Biochemist: The target is the addiction module toxin RelE from Candidatus Saccharibacteria, possibly just one domain of it, and the design is a 94-residue minibinder.

Target: MNYSRVPEFEKDVKALKKRVRSLEGDLERAKHLIEALYGHPDAGQAEFKKLFLAGKKATVLTKTGAVEVVKMRLDTDTDSYRGKLRLVFAVAVDKAEVSFIELYSKNDKPREDQRRLRRYDA

Starting binder: HLTRKERIEKIKFLVYVIYFFLAGPLQEILEFIDKKLDKLRKKAKEKGEKDEDSENGKKIKYWKKIKKKVKAIKNALDDAFDKIIAILDKLLAQ

Folding the sequences together gives this model.
Amino acid sequence: MNYSRVPEFEKDVKALKKRVRSLEGDLERAKHLIEALYGHPDAGQAEFKKLFLAGKKATVLTKTGAVEVVKMRLDTDTDSYRGKLRLVFAVAVDKAEVSFIELYSKNDKPREDQRRLRRYDA
Amino acid sequence: HLTRKERIEKIKFLVYVIYFFLAGPLQEILEFIDKKLDKLRKKAKEKGEKDEDSENGKKIKYWKKIKKKVKAIKNALDDAFDKIIAILDKLLAQ
């Protein structure tokens, strides 16, 4: 799958990188998780996705025929941010594309920026 | 029948599934320990306790030792995962 970052996400990373020392490594592991959830559509992947969603670590915010927008917990090795990071991404499975939309800490705000999600409203 | 590339990608998928099921509980244990430490630090502050030899200071020292051990296990798992994925990615590039 092809991964990209919207400009607002790049600003999020730049701002958090100073406080979350493990951030780029945390994001690299998140790419591996996303690849496992969406990268090779088959019965095994569908079953893993069911198990992952049952664990309540992710929420599908919007789903259209073309795009799925997901918010998930981002696991981190940085102690003060453990359990606090949220990653929002959009998957266009037919195009094998993932766009990173938002990264935030619950230390800073309680939920995602709805303005960034308006382009995915069905 | 699966190609070489398809077989390697399936192995990579299974490696990540195994990693997820091992790493997830370790992360949850670390989150539990952090909450425990936060509560103990608040209790020590309420009692004016400032050293390791106080009642809550001893408990803080104990849970910090447990956290260090769990972090070491998690770090070893992360390192092994990163090395295995790097090998599989190298094989996919051939």
């Amino acid at each position: 799958m092809n991964y990209s970052r919207v400009p607002e996400f790049e600003k999020d990373v730049k701002a958090l990188k100073k406080r979350v020392r493990s951030l780029e490594g945390d994001l690299e592991r998140a790419k591996h998780l996303i690849e496992a959830l969406y990268g090779h559509p088959d019965a095994g992947q569908a079953e893993f996705k069911k198990l992952f969603l049952a664990g309540k670590k992710a929420t599908v915010l919007t789903k259209t025929g073309a795009v799925e927008v997901v918010k998930m917990r981002l696991d981190t090795d940085t102690d003060s941010y453990r359990g606090k990071l949220r990653l929002v991404f959009a998957v266009a499975v037919d195009k094998a594309e993932v766009s990173f939309i938002e990264l935030y800490s619950k230390n800073d705000k309680p939920r995602e920026d709805q303005r960034r999600l308006r382009r995915y409203d069905a | 029948h699966l190609t070489r590339k398809e077989r390697i990608e399936k192995i990579k998928f299974l490696v990540y599934v195994i990693y997820f099921f091992l790493a997830g509980p370790l992360q949850e244990i670390l989150e539990f320990i952090d909450k425990k430490l936060d509560k103990l630090r608040k209790k020590a502050k309420e009692k004016g306790e400032k050293d390791e030899d106080s009642e809550n200071g001893k408990k803080i020292k104990y849970w910090k030792k447990i956290k260090k051990k769990v972090k070491a296990i998690k770090n070893a798992l992360d390192d092994a995962f990163d090395k295995i994925i790097a090998i599989l990615d190298k094989l996919l590039a051939q």

Where do they meet?

Structural biologist: The target offers a largely hydrophobic helical patch, including Leu33, Ala36, Phe48, Leu51 and Phe52. The site also has a charged region, with helical Arg29 and Asp79, strand residue Arg73, and loop residues Lys57, Asp75, Asp77 and Arg82. The binder engages these with two helices. All structures and binding changes here come from computation, not measurement.

Biochemist: What does the opening round, F13W+K71H+D82W, do?

Structural biologist: Computed binding goes down. In the binder's first helix, Trp13 gains a hydrogen bond to the target's Ala36 backbone but loses phenylalanine's contact with Phe48. In the second helix, His71 gives up a salt bridge to target Asp79, and positions 82 and 78 both lose theirs to Arg29. No single swap can be blamed.

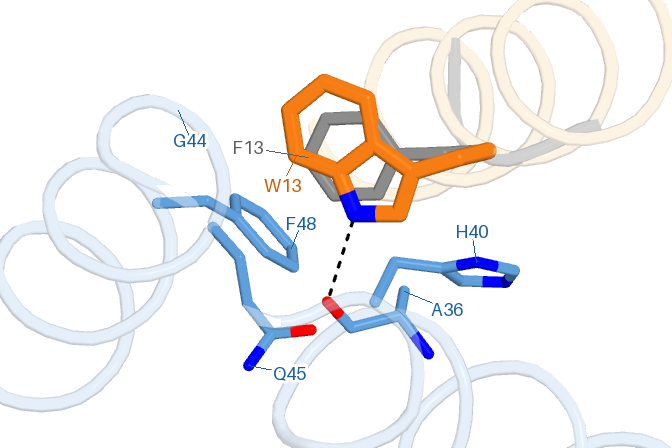
F13W beside target Ala36, His40 and Phe48, with the old side chain gray, the new one orange and target residues blue. The close-ups each come from a single predicted structure, whose polar contacts are dashed; only those that persist from model to model count as bonds in the text.

Biochemist: And D78P, in the second helix?

Structural biologist: It is predicted to bind far worse. Proline still touches target Arg29 but cannot form aspartate's salt bridge. It also lacks the backbone hydrogen needed for helical bonding, so distortion may add to the cost.

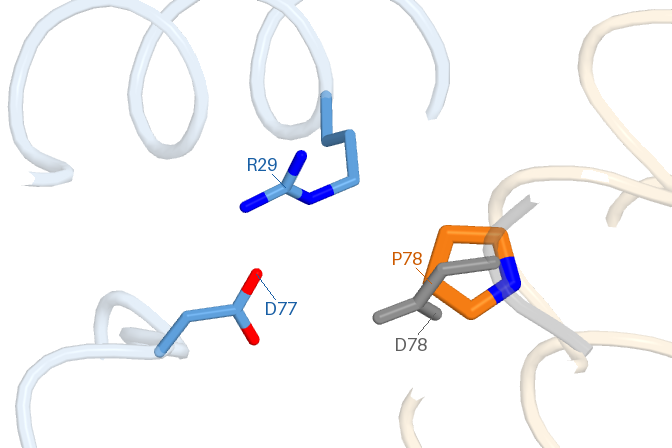
D78P with target Arg29 and Asp77.

Biochemist: How about F13Q+E31K+K71A?

Structural biologist: Computed binding drops sharply. Gln13 touches only target His40, abandoning the surface from Ala36 to Phe48 that the ring covers. Lys31 turns a salt bridge with target Arg73 into a meeting of positive charges, and Ala71 cannot reach Asp79. New polar contacts from binder Gln27 and Lys74 apparently do not compensate.

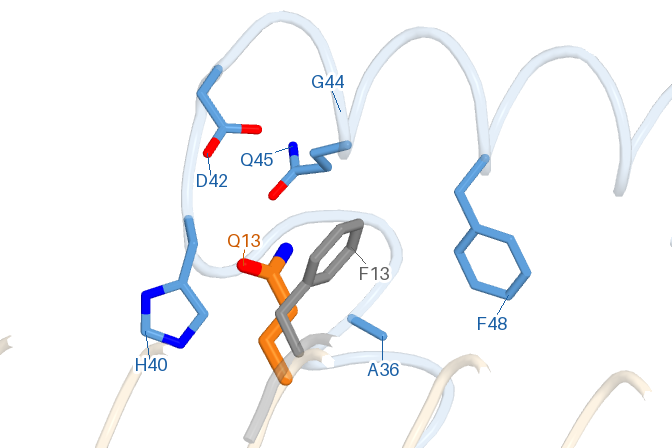
F13Q with target Ala36, His40, Gln45 and Phe48.

Biochemist: What happens with D82P?

Structural biologist: The design is predicted to bind worse. Binder Asp82 pairs with target Arg29, whereas proline makes no lasting contact. Both replacements at this position remove that pair, suggesting the acid is useful, though proline may also strain the helix.

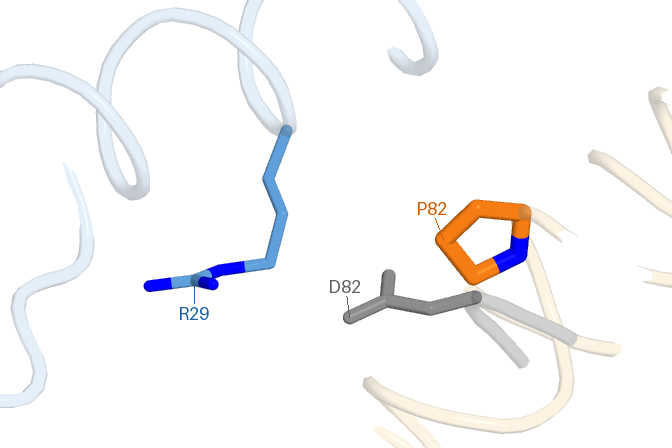
D82P with target Arg29.

Biochemist: And F20M, in the first helix?

Structural biologist: Computed binding falls. Methionine keeps the contacts with target Phe48 and Phe52 and adds Leu33, while binder Asp78 loses its bridge to Arg29. A flat ring may suit these aromatic neighbours better than a flexible chain.

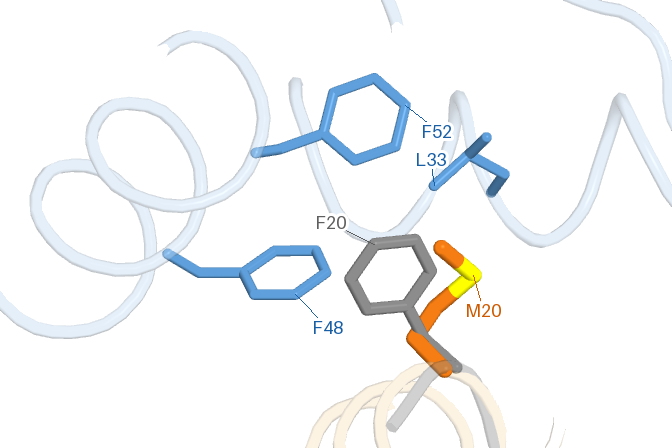
F20M with target Leu33, Phe48 and Phe52.

Biochemist: What about F13L+Q27F+L30I?

Structural biologist: That is predicted to bind far worse. Originally, binder Phe13 covers the hydrophobic patch, Gln27 hydrogen-bonds to the target's Thr76 backbone, and Leu30 leans on Arg82. The variant's placement is too uncertain to say what replaces those contacts. None of these swaps is kept, so the starting binder remains the best design so far.

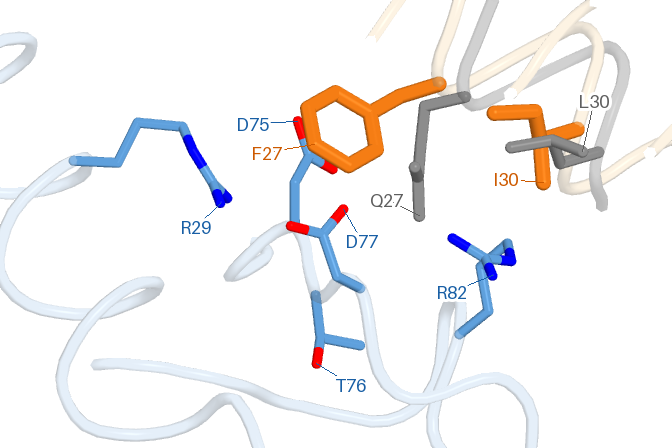
Q27F and L30I with target Asp75, Thr76 and Arg82.

Biochemist: What does E28D change?

Structural biologist: Computed binding holds steady. Either acid at this first-helix position forms a salt bridge with target Lys57, so the shorter reach seems tolerated. Glu28 stays.

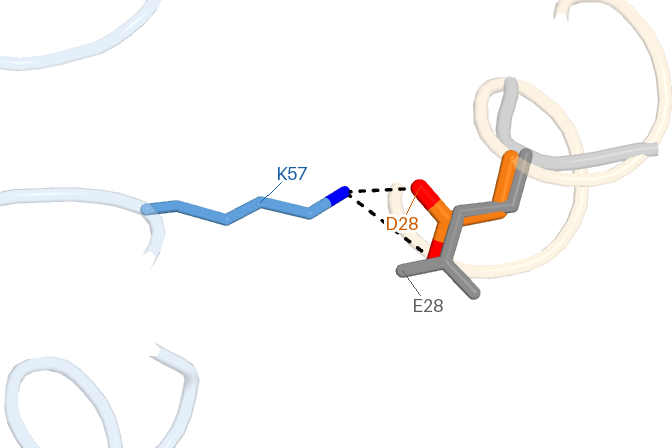
E28D with target Lys57.

Biochemist: And P25F?

Structural biologist: It is predicted to bind about the same, and is not kept. Neither side chain at this first-helix position stays against the target. Binder Asp78 again loses its bridge to Arg29, so that loss alone probably doesn't explain the earlier declines.

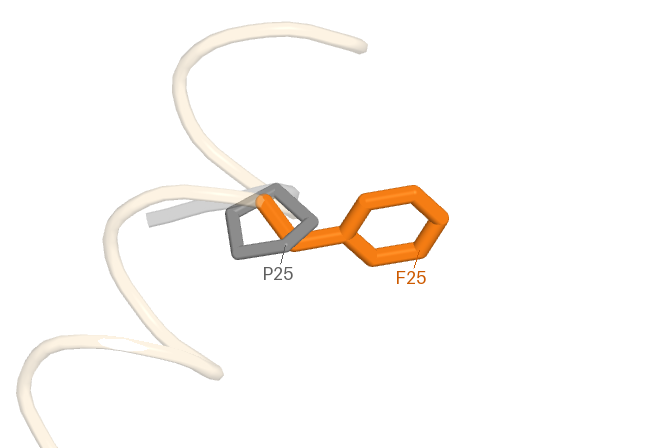
P25F, with no target residue close enough to draw.

Biochemist: How does Y16Q fare?

Structural biologist: Computed binding goes up, making this the best design so far. In the first helix, Tyr16 lies against target His32, Leu33 and Ala36, while glutamine retains only Ala36. However, binder Lys12 gains a salt bridge to Glu35, and Tyr19 a hydrogen bond to Arg29. Removing the bulky ring may let its neighbours settle closer.

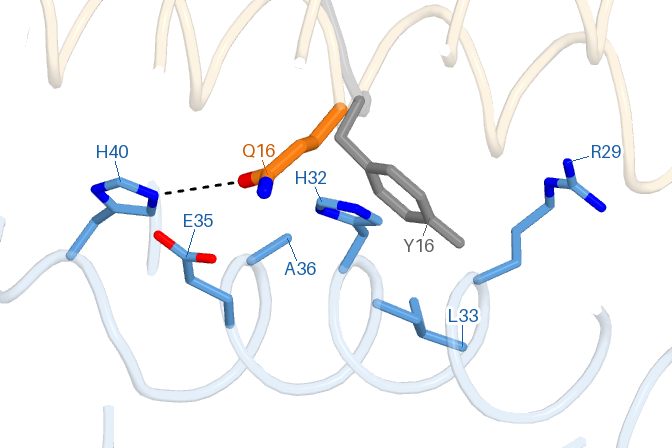
Y16Q with target His32, Leu33, Glu35 and Ala36.

Biochemist: With Gln16 in place, what about I8L?

Structural biologist: Computed binding is essentially unchanged. Both side chains, early in the first helix, make no regular contact with the target, which probably explains the indifference. Ile8 stays.

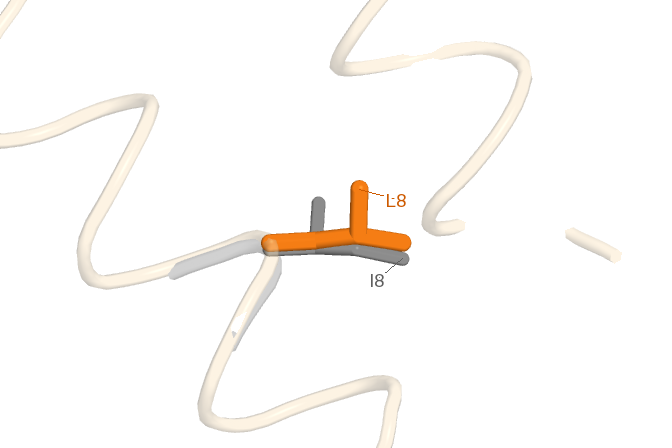
I8L, with no target residue near enough to show.

Biochemist: And E9K+K67L+I85M?

Structural biologist: This is predicted to bind better, and all three swaps carry forward. Position 9 only grazes target His40 either way, and Met85 touches His32 as isoleucine does. Leu67 gives up a salt bridge to Asp79 but removes a positive charge near Arg82. Binder Phe81 and Asp82 also close in on Arg29, while Tyr19 lets go. Reduced repulsion may help, but the credit cannot be divided.

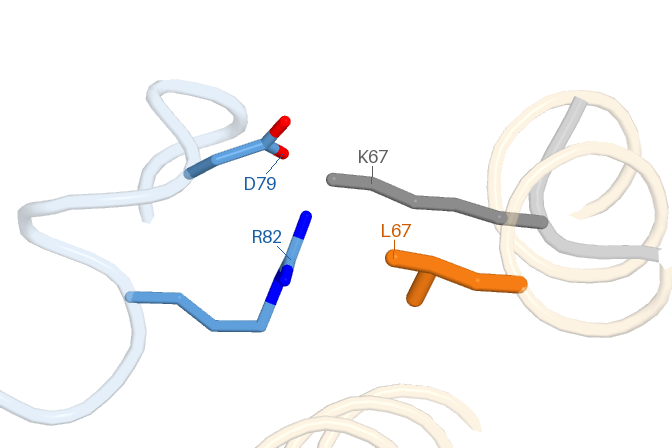
K67L with target Asp79 and Arg82.

Biochemist: What does K74R do on that background?

Structural biologist: Computed binding stays level. From the second helix, arginine forms a salt bridge with target Asp75, which lysine only brushes here. Exposed ion pairs compete with water and can be worth little. Lys74 stays.

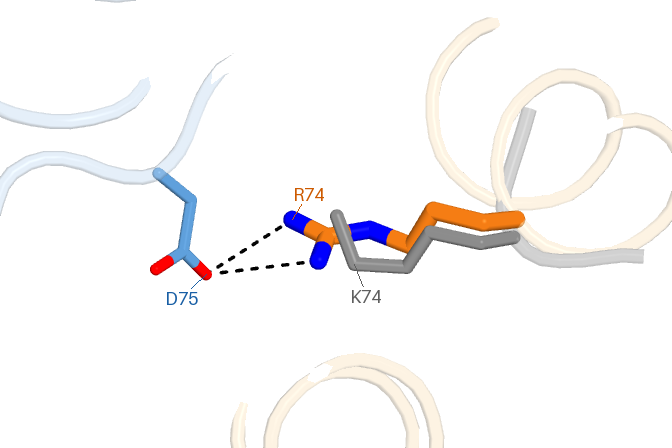
K74R with target Asp75.

Biochemist: And its neighbour, N75K?

Structural biologist: It is predicted to bind much as before. Binder Asn75 skims target Asp77, and lysine finds no steady partner despite that nearby acid. The position seems peripheral, and the swap is dropped.

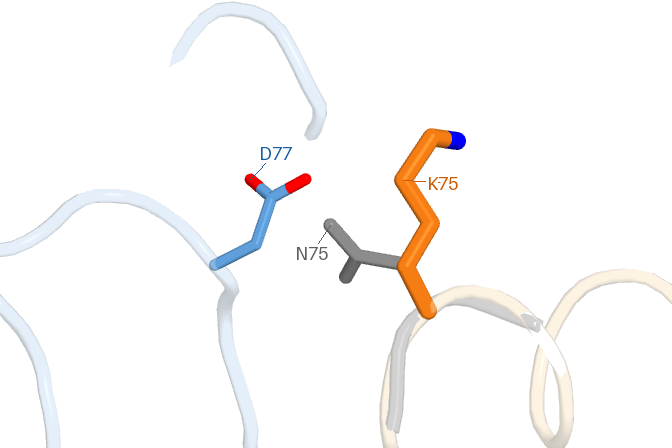
N75K with target Asp77.

Biochemist: What about Q27T+E31K+K71R?

Structural biologist: Computed binding hardly moves, so none is kept. Thr27 hydrogen-bonds to target Asp75, and Arg71 adds a salt bridge to Asp77 while retaining Asp79. Lys31 again sets a positive charge beside target Arg73. Gains and losses may cancel, but the Glu31 bridge appears dispensable in this combination.

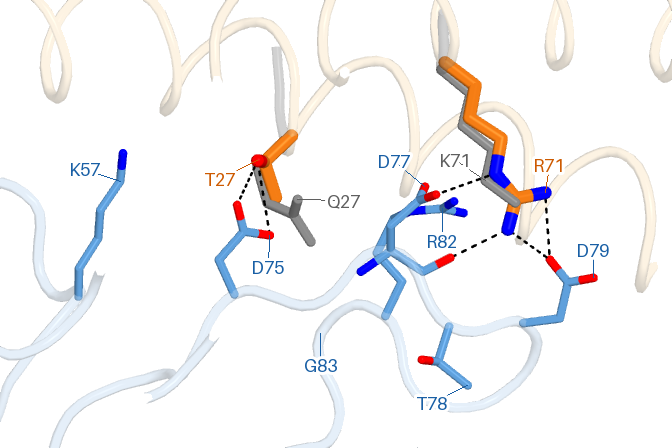
K71R and Q27T with target Asp75, Asp77 and Asp79.

Biochemist: How does F20H compare?

Structural biologist: It is predicted to bind about equally well. In this background binder Phe20 rests against target His32 and Leu33, whereas histidine meets Phe48 and Phe52. That fits a preference for a ring, although methionine's result comes from a different background. Phe20 stays.

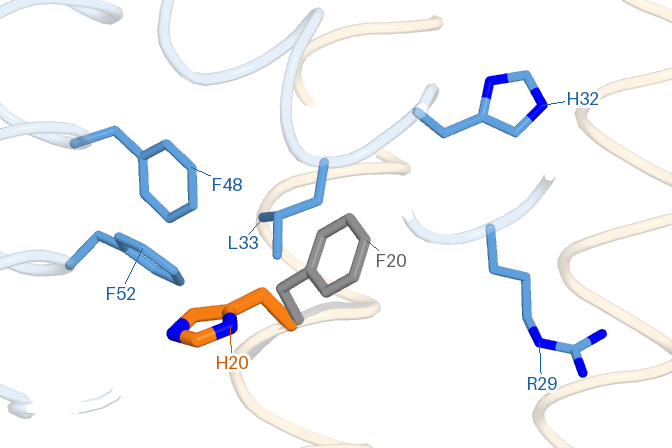
F20H with target His32, Leu33, Phe48 and Phe52.

Biochemist: And L30Y?

Structural biologist: Computed binding goes down. Like leucine, tyrosine reaches from the first helix to target Arg82, and it adds a hydrogen bond there and contact with Asp77. But binder Lys71 loses its bridge to Asp79, so the larger side chain may disturb the arrangement around this loop. Leu30 stays.

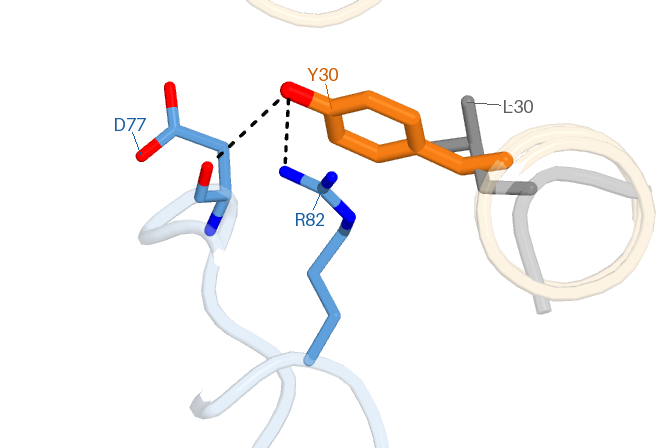
L30Y with target Asp77 and Arg82.

Biochemist: What happens with G24D?

Structural biologist: It is predicted to bind better and becomes the best design so far. Both residues at this first-helix position only graze target Lys57, though binder Phe20 now touches it. A negative charge near that lysine may help, as may replacing flexible glycine, but the contacts don't settle the reason.

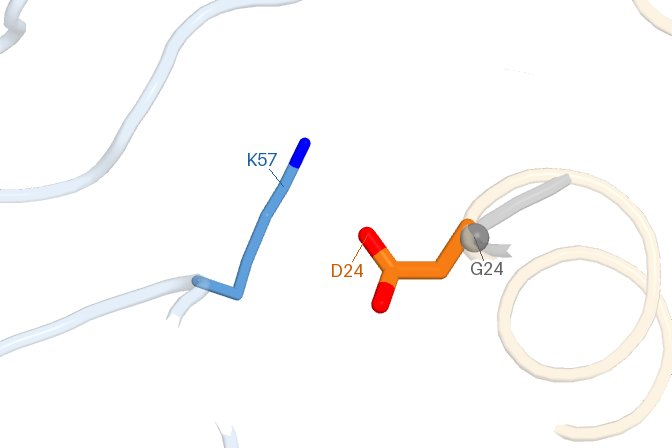
G24D with target Lys57.

Biochemist: And D34S+L67F+K74P?

Structural biologist: Computed binding falls steeply. Ser34 loses the salt bridge to target Arg82, and Pro74 loses the one lysine now makes with Asp75, while possibly kinking the second helix. Phe67 gains contact with Asp79 and Arg82, evidently too little to compensate. The individual costs are unknown, and the swaps are discarded.

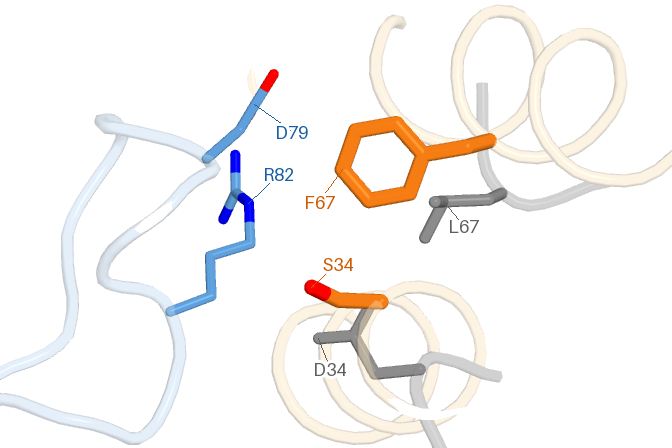
L67F and D34S with target Asp79 and Arg82.

Biochemist: Which design comes out best overall?

Structural biologist: The one carrying E9K+Y16Q+G24D+K67L+I85M. It is predicted to bind far better than the start, and its interface is modelled with confidence.

Final binder: HLTRKERIKKIKFLVQVIYFFLADPLQEILEFIDKKLDKLRKKAKEKGEKDEDSENGKKIKYWKKILKKVKAIKNALDDAFDKIMAILDKLLAQ

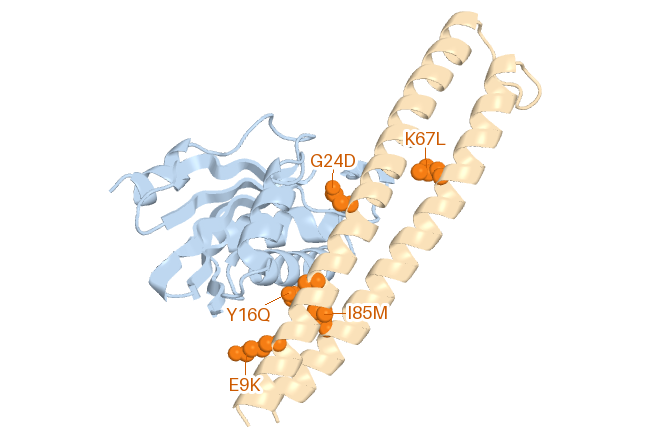
The final complex, target pale blue and binder pale orange, with side chains that differ from the start as orange spheres.

Biochemist: So what does this target want from a binder?

Structural biologist: The predictions favor a hydrophobic face on the first helix, with binder Phe13, Val17, Phe20 and Phe21 gathered around target Phe48. Position 20 seems to prefer a ring, and every replacement of Phe13 is in a design predicted to bind worse, though always alongside other swaps. At position 16 they favor glutamine over tyrosine. In the final model it hydrogen-bonds to target Glu35 and the His32 backbone.

Around that face, they favor matched charges: binder Asp78 and Asp82 for target Arg29, Asp34 for Arg82, Asp24 near Lys57, and basic residues at 12, 71 and 74 for Glu35, Asp79 and Asp75. Binder Glu31 pairs with Arg73 but seems more negotiable, while Phe81 and Met85 cover His32. They argue against proline in the second helix's contact stretch, tyrosine at position 30, and removing several salt bridges together. An added contact alone does not guarantee better computed binding.